# Interface mutations in a minibinder against a TerB family protein

A phenylalanine on one helix is the landmark of this site on the target, a TerB family tellurite resistance protein from Myxococcota. Small side chains lie near its ring, with leucines and charged residues across the surrounding surface.

Target sequence: MGLKLHRQAFVAVASVAWADGRLSNGESVGLLRAARESGIEGQDFEALETAVQAGVKLDDFDPSQLTDWEKAFAYAIAVFVAKLDGVVNPAESESLTALGAVLELPDLKLEAAASSAFDVACLPGGHRPDKYDFDALNTRLKEKLPSLRPGPDE

Starting binder, 89 residues: SREERRERLLKRLREFSEKHREEFLKAIKEADESGDDKKLVKAQRDFLDDAMKLFAEIRKAGDKELFEELKKSAGDLDDLIIEFTERRQ

Predicted starting complex, target first:
């Protein structure tokens, strides 16, 4: 419930999820649920919803809008979508690699974010996009990337 | 058979744990000596790739004991990486 992510984090995730030209209904519902819980509303939410339904490319993503914490969080969710919610998809894997490059985080921190995504997928029902526990992911990321944690006033 | 699949997964889990512990310790030592973490990044990437493959197979098999062993092995190795990563910020 405590997600506080800029809408561009969800554009990044959507670009990976759409990499093979389709988006499962569970992924669509789960991604938009996380966005709503992050406080994205009104025209911003409607624009995201439209983009997710029509298709999103990495070129639509503006990384300058994200803090390093938000970049790590977005990358972790993208890892889940590409590698953990079913059969590994080469197009999504290639898109995930391209996302990582655009985020410009140190590679070791990207791998810690990926590890956090794996931990949450291991929870009951954690392989399902519509049941993925984003609060648990927030907790794991704080544990594995304490240097990126948002301050108390963020 | 189901029992043959279980035995193959048990063997893979033992090999997974030994292989990646050795690779992590070696990569950490080389990163400490050289200041270059490229081999450590590769070791962590290889570890996660293998872990994710095992996760999918163990989940499909429904074997709770193997699943707990995978979680333990992955967690032990994660602790090494977290400590090292935070030192090098």
């Amino acid at each position: 419930m405590g997600l506080k992510l800029h809408r561009q984090a969800f554009v990044a995730v959507a670009s990976v999820a759409w990499a093979d030209g389709r988006l499962s209904n569970g992924e669509s519902v789960g991604l938009l649920r996380a966005a709503r819980e992050s406080g994205i509303e009104g025209q911003d939410f409607e624009a995201l919803e439209t983009a997710v339904q029509a298709g999103v490319k990495l070129d639509d993503f503006d990384p300058s809008q994200l803090t390093d914490w938000e970049k790590a969080f977005a990358y972790a969710i993208a890892v889940f979508v590409a590698k953990l919610d079913g059969v590994v998809n080469p197009a999504e894997s290639e898109s995930l690699t391209a996302l990582g490059a655009v985020l410009e985080l140190p590679d070791l921190k990207l791998e810690a974010a990926a590890s956090s995504a794996f931990d949450v997928a291991c929870l009951p029902g954690g392989h399902r996009p519509d049941k993925y526990d984003f609060d648990a992911l927030n907790t794991r990321l704080k544990e594995k990337l304490p240097s990126l944690r948002p301050g108390p006033d963020e | 058979s189901r029992e043959e699949r279980r035995e193959r997964l048990l063997k893979r889990l033992r090999e997974f744990s030994e292989k990646h512990r050795e690779e992590f310790l070696k990569a950490i030592k080389e990163a400490d000596e050289s200041g270059d973490d490229k081999k450590l990044v590769k070791a962590q990437r290889d570890f996660l790739d293998d872990a994710m493959k095992l996760f999918a197979e163990i989940r499909k098999a429904g074997d709770k004991e193997l699943f707990e062993e995978l979680k333990k092995s992955a967690g032990d190795l994660d602790d090494l990486i977290i400590e090292f990563t935070e030192r090098r910020q």

The ring belongs to target Phe118, and the binder meets the site with its second and third helices. All structures and outcomes here are computed predictions, not measurements. Each variant is made by mutating the best binder so far, called the incumbent, and is compared with it.

## Tyrosine in place of Leu48

In terms of predicted binding, tyrosine in place of Leu48 makes the binder far inferior to the incumbent. The leucine, on helix 2, rests against target Ala114 and Ser115, whereas the variant cannot be placed reliably on the target. These small residues probably let the helices approach too closely to admit a rigid ring. Leu48 stays.

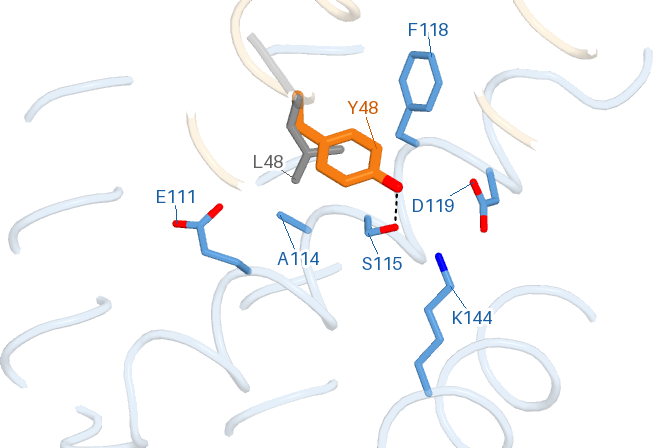
Tyrosine (orange) in place of Leu48 (gray), with target residues including Ala114, Ser115 and Phe118 in blue. Dashes in these pictures mark polar contacts in a single prediction; the text counts only contacts that most of the models share.

## Phenylalanine in place of Thr85

Phenylalanine in place of Thr85 is evaluated, and the variant is predicted to bind about as tightly as the incumbent. On helix 3, the threonine touches target Leu108, and the ring extends this contact to Ala112. Binder Asp78 and Phe84 gain packing against target Lys144 and Leu108 respectively, but binder Glu86 leaves target Pro146. The gains and the loss may cancel, and Thr85 is retained.

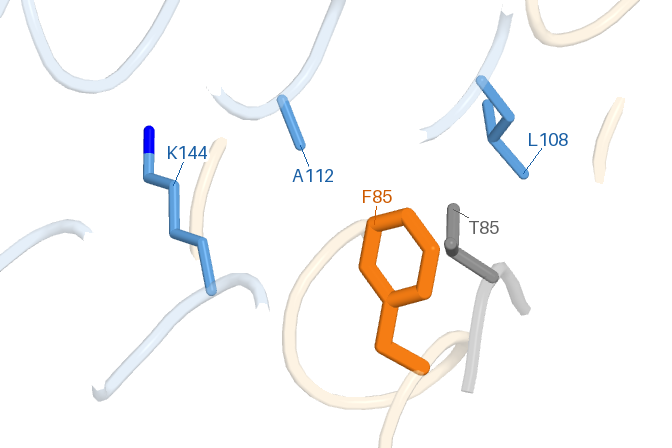
Phenylalanine in place of Thr85, with target Leu108, Ala112 and Lys144.

## Tyrosine in place of Phe55

With tyrosine in place of Phe55, the modelled binder appears to match the incumbent. This helix 2 ring already lies against target Phe118, Ala121 and Cys122. Tyrosine also reaches target His127 and hydrogen bonds to the backbone there and at Ala121. Those bonds may only repay the cost of taking the hydroxyl out of water. Phe55 stays.

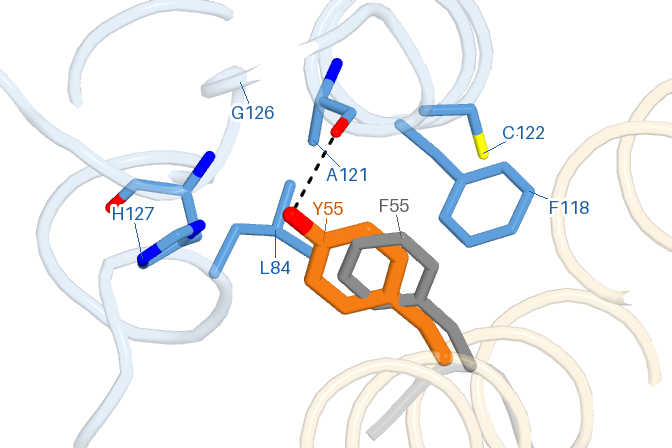
Tyrosine in place of Phe55, with target Phe118, Ala121, Cys122 and His127.

## Aspartate in place of Glu86

Should aspartate be adopted in place of Glu86, the target is expected to be held about equally tightly. Both acids touch target Pro146 from the end of helix 3, so this contact seems to tolerate a shorter side chain. The incumbent is unchanged.

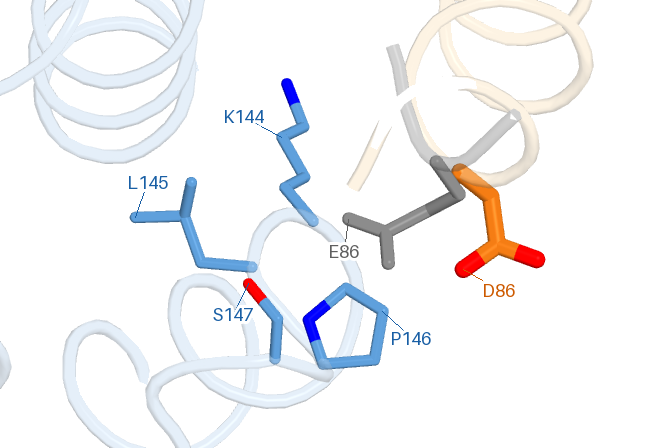
Aspartate in place of Glu86, with target Lys144, Leu145, Pro146 and Ser147.

## Tyrosine in place of Gln44

Judged against the incumbent, tyrosine in place of Gln44 confers greatly improved predicted binding. The helix 2 glutamine touches only target Glu111, while the tyrosine spreads across Glu111, Ala112 and Ser115. Binder Leu48 now meets target Glu111 too. The small alanine and serine plausibly leave a shallow surface that a flat ring covers better than a flexible amide. This variant becomes the incumbent.

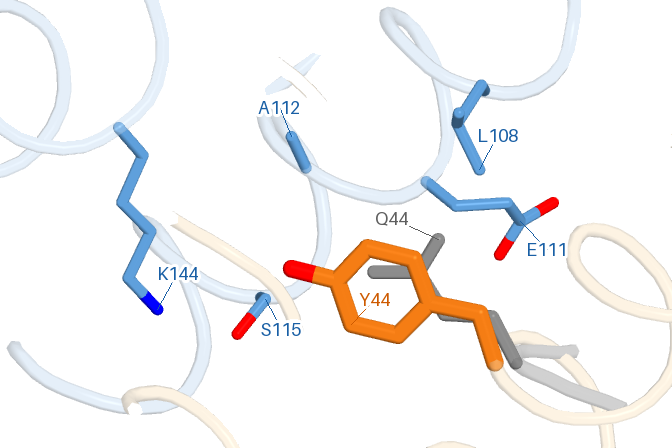
Tyrosine in place of Gln44, with target Glu111, Ala112 and Ser115.

## Tyrosine in place of Phe55, alongside Tyr44

The likely effect of tyrosine in place of Phe55 in this background is that predicted binding gets neither stronger nor weaker. The phenylalanine now contacts target Leu84 and His127 as well as Phe118, Ala121 and Cys122. Tyrosine preserves that packing and again bonds to the target backbone at Ala121 and His127. Both backgrounds suggest that the hydroxyl adds little to the ring, and Phe55 remains.

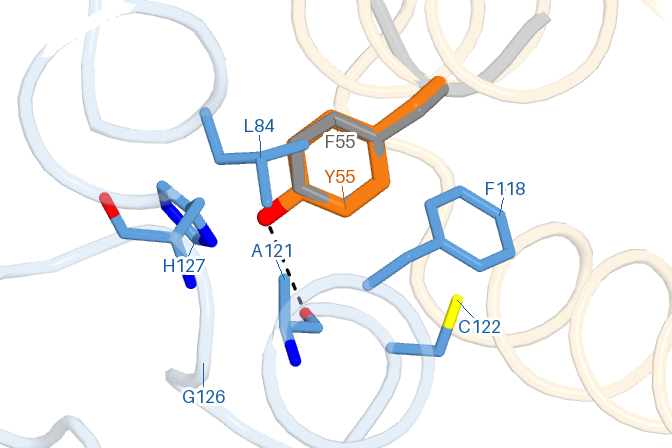
Tyrosine in place of Phe55, with target Leu84, Phe118, Ala121, Cys122 and His127.

## Glutamine in place of Glu86

For computed binding, glutamine in place of Glu86 leaves the binder on par with the incumbent. In the current model, the glutamate touches target Leu145 and Pro146 and hydrogen bonds to the backbone and side chain of Ser147. The neutral amide trades these for a hydrogen bond to the backbone of target Glu143. Polar contacts at this end of the helix seem interchangeable. Glu86 is kept.

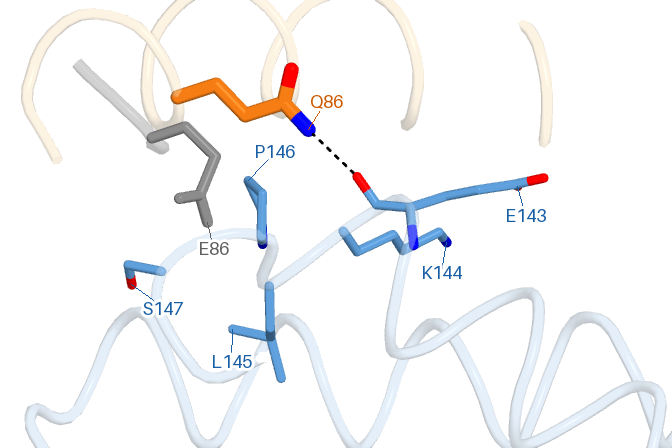
Glutamine in place of Glu86, with target Glu143, Leu145, Pro146 and Ser147.

## Threonine in place of Arg59

The mutation under evaluation is threonine in place of Arg59, and the modelled result is about as tight a binder as the incumbent. Arginine reaches from helix 2 to target loop residues Gly86 and His127, while the shorter threonine meets only His127. Elsewhere, binder Asp49 gains a salt bridge to target Lys83, and binder Leu70 loses target Cys122. A long cation appears dispensable here, but without a gain Arg59 stays.

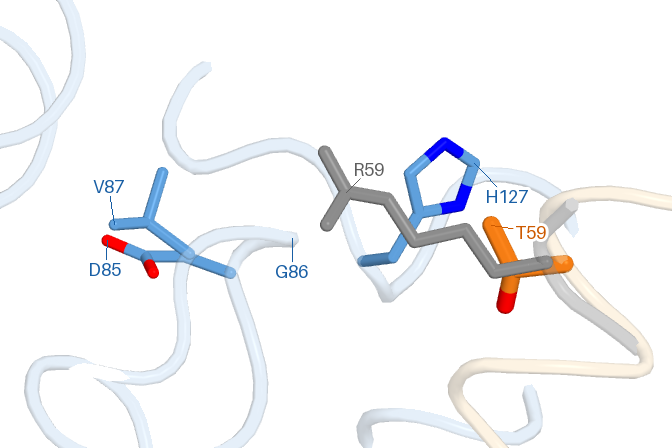
Threonine in place of Arg59, with target Gly86 and His127.

## Glutamate in place of Lys71

With glutamate in place of Lys71, the binder is predicted to roughly equal the incumbent. The helix 3 lysine lies against target Cys122 and Leu123. Glutamate keeps the cysteine contact and forms a salt bridge with target Arg140, but also approaches the negative charge of target Asp119. Attraction and repulsion may offset each other. Lys71 is retained.

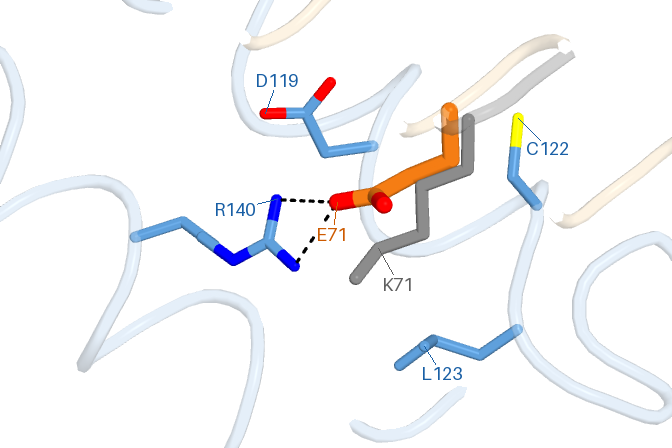
Glutamate in place of Lys71, with target Asp119, Cys122, Leu123 and Arg140.

## Lysine in place of Val41

Should lysine stand in place of Val41, the target is expected to be held far more weakly. Either side chain contacts target Asp107 and Leu108 from helix 2, and the only contact lost is between binder Leu70 and target Cys122. The contacts hardly explain so large a drop. Lysine forms no salt bridge with target Asp107, so one possibility is that it brings an unpaired charge against the leucine, where valine fits well. Val41 stays.

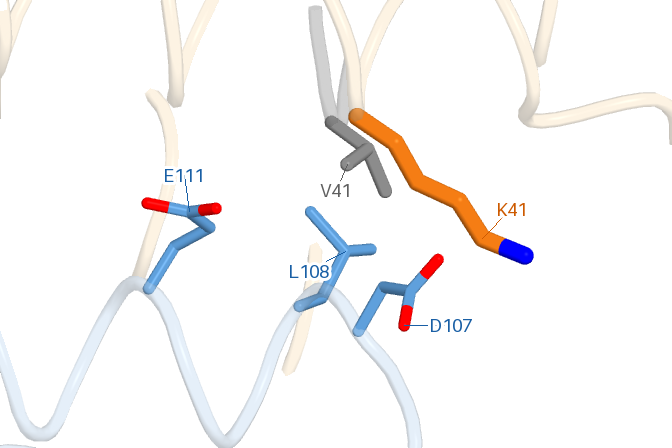
Lysine in place of Val41, with target Asp107, Leu108 and Glu111.

## Lysine in place of Tyr44 and tyrosine in place of Met52

Against the incumbent, lysine in place of Tyr44 together with tyrosine in place of Met52 confers diminished predicted binding. Lysine still touches target Glu111 and hydrogen bonds to Ser115, but gives up the ring's packing over Ala112 and Ser115. Farther along helix 2, the new tyrosine keeps methionine's contacts with target Lys83 and Phe118 but loses Leu84.

The neighbours adjust as well. Binder Leu48 exchanges target Glu111 for Phe118, binder Phe55 and Arg59 lose target Leu84 and Gly86 respectively, and binder Asp49 pairs with target Lys83. Lost packing is a plausible cause, though neither mutation can be blamed separately. Both are dropped.

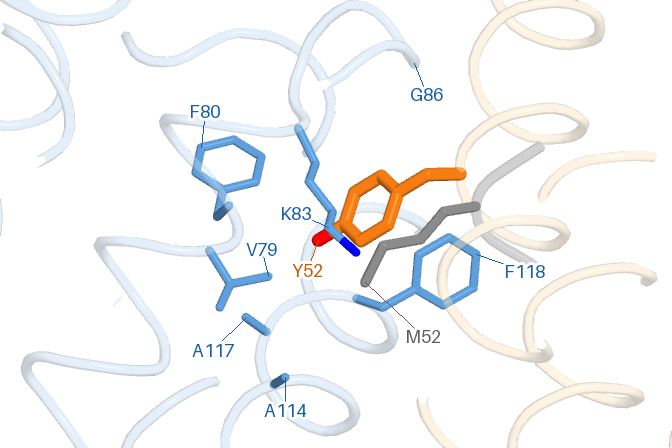
Tyrosine in place of Met52, with target residues including Val79, Lys83 and Phe118.

## Histidine in place of Ala56

The predicted effect of histidine in place of Ala56 is that binding gets stronger. The helix 2 alanine makes no lasting contact with the target, whereas histidine reaches target Leu84 and hydrogen bonds to the backbone of Lys83. Binder Asp49 gains its salt bridge to that lysine, while binder Arg59 and Leu70 lose target Gly86 and Cys122 respectively. The same bridge appears in variants that do not improve, so the histidine's own contacts are the likelier explanation. This variant becomes the incumbent.

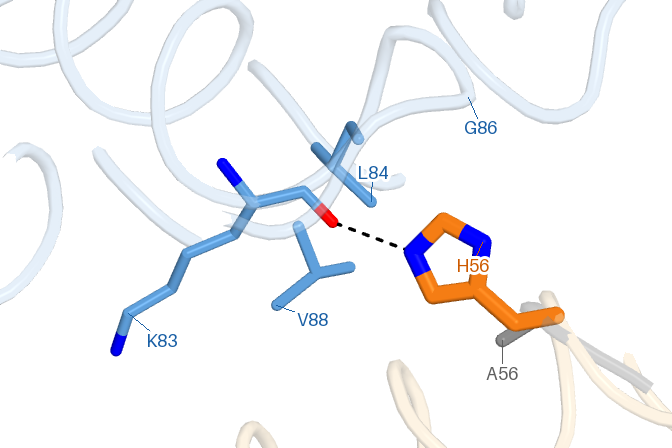
Histidine in place of Ala56, with target Lys83, Leu84, Gly86 and Val88.

## Serine in place of Ala51

In terms of modelled binding, serine in place of Ala51 puts the binder level with the incumbent. Both side chains sit against target Phe118 from helix 2. The hydroxyl seems small enough to fit, but finds no hydrogen bond on the target. Ala51 remains.

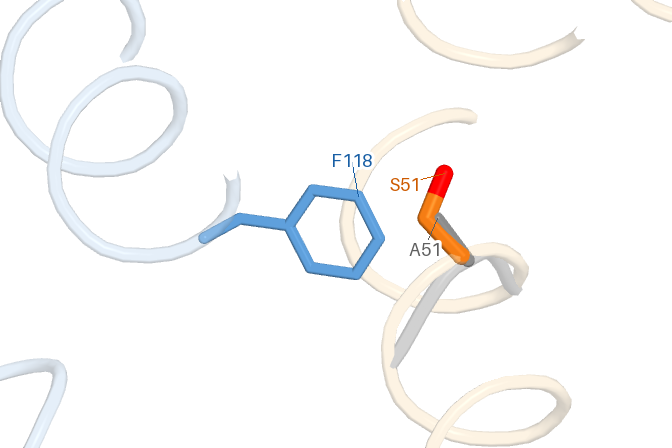
Serine in place of Ala51, with target Phe118.

## Glycine in place of Ser1 and leucine in place of Phe67

Glycine in place of Ser1 and leucine in place of Phe67 are evaluated together, and the variant is predicted to bind more tightly than the incumbent. The binder's first residue has no persistent target contact in either form. On helix 3, leucine touches target Cys122 just as phenylalanine does.

The new contacts lie elsewhere: binder Arg45 forms a salt bridge with target Asp107, and binder Glu86 meets target Leu145 and hydrogen bonds to the Ser147 backbone. The helices may settle slightly differently, but the local contacts do not show why, and neither mutation can take sole credit. Both enter the incumbent.

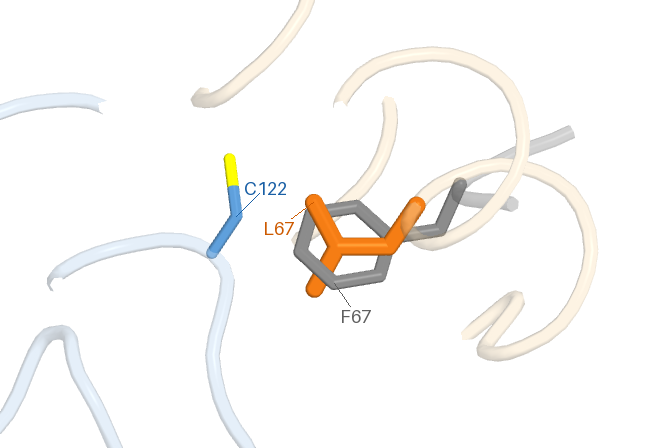
Leucine in place of Phe67, with target Cys122.

## Glutamate in place of Thr85

With glutamate in place of Thr85, the binder appears to match the incumbent in computed binding. Contact with target Leu108 persists, presumably through the glutamate's methylene groups. Binder Tyr44 and Asp78 gain packing with target Leu108 and Lys144 respectively, while binder Glu86 loses target Leu145, Pro146 and its bond to the Ser147 backbone. As with phenylalanine here, the changes may balance out. Thr85 stays.

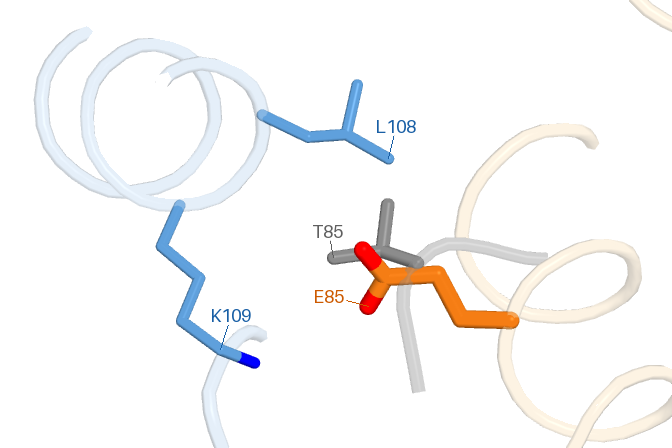
Glutamate in place of Thr85, with target Leu108 and Lys109.

## The resulting design and what the target wants

The best design carries tyrosine in place of Gln44, histidine in place of Ala56, glycine in place of Ser1 and leucine in place of Phe67. It is predicted to bind far better than the starting binder, and its interface is modelled with confidence.

Final sequence: GREERRERLLKRLREFSEKHREEFLKAIKEADESGDDKKLVKAYRDFLDDAMKLFHEIRKAGDKELLEELKKSAGDLDDLIIEFTERRQ

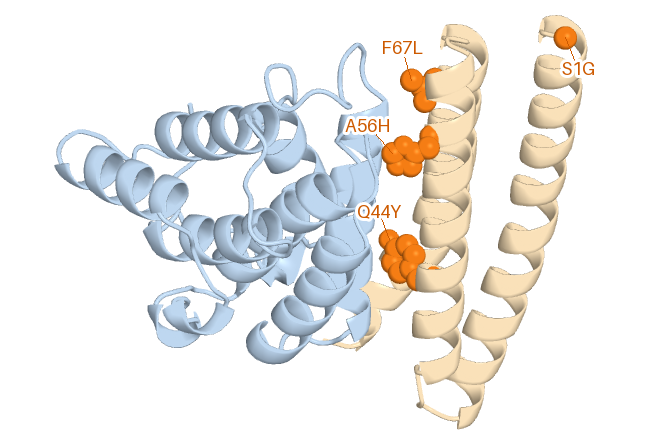
The whole final complex, with the target pale blue, the binder pale orange and side chains that differ from the start as orange spheres.

The predictions favor an interface carried largely by binder helix 2. They favor compact, nonpolar Val41 against target Leu108, aromatic Tyr44 over target Glu111, Ala112 and Ser115, and aliphatic Leu48 against target Ala114 and Ser115. Around target Phe118, the binder offers a small residue at 51, methionine at 52 and either phenylalanine or tyrosine at 55. Binder His56 extends this surface with a ring that can hydrogen bond to the target's Lys83 backbone. Binder Leu67 and Gly1 are supported only as a pair.

Binder positions 59, 71, 85 and 86 tolerate the replacements tried, and an added hydrogen bond or salt bridge does not by itself ensure a predicted gain. The predictions argue strongly against tyrosine at binder position 48 and lysine at 41, and also against combining lysine at 44 with tyrosine at 52.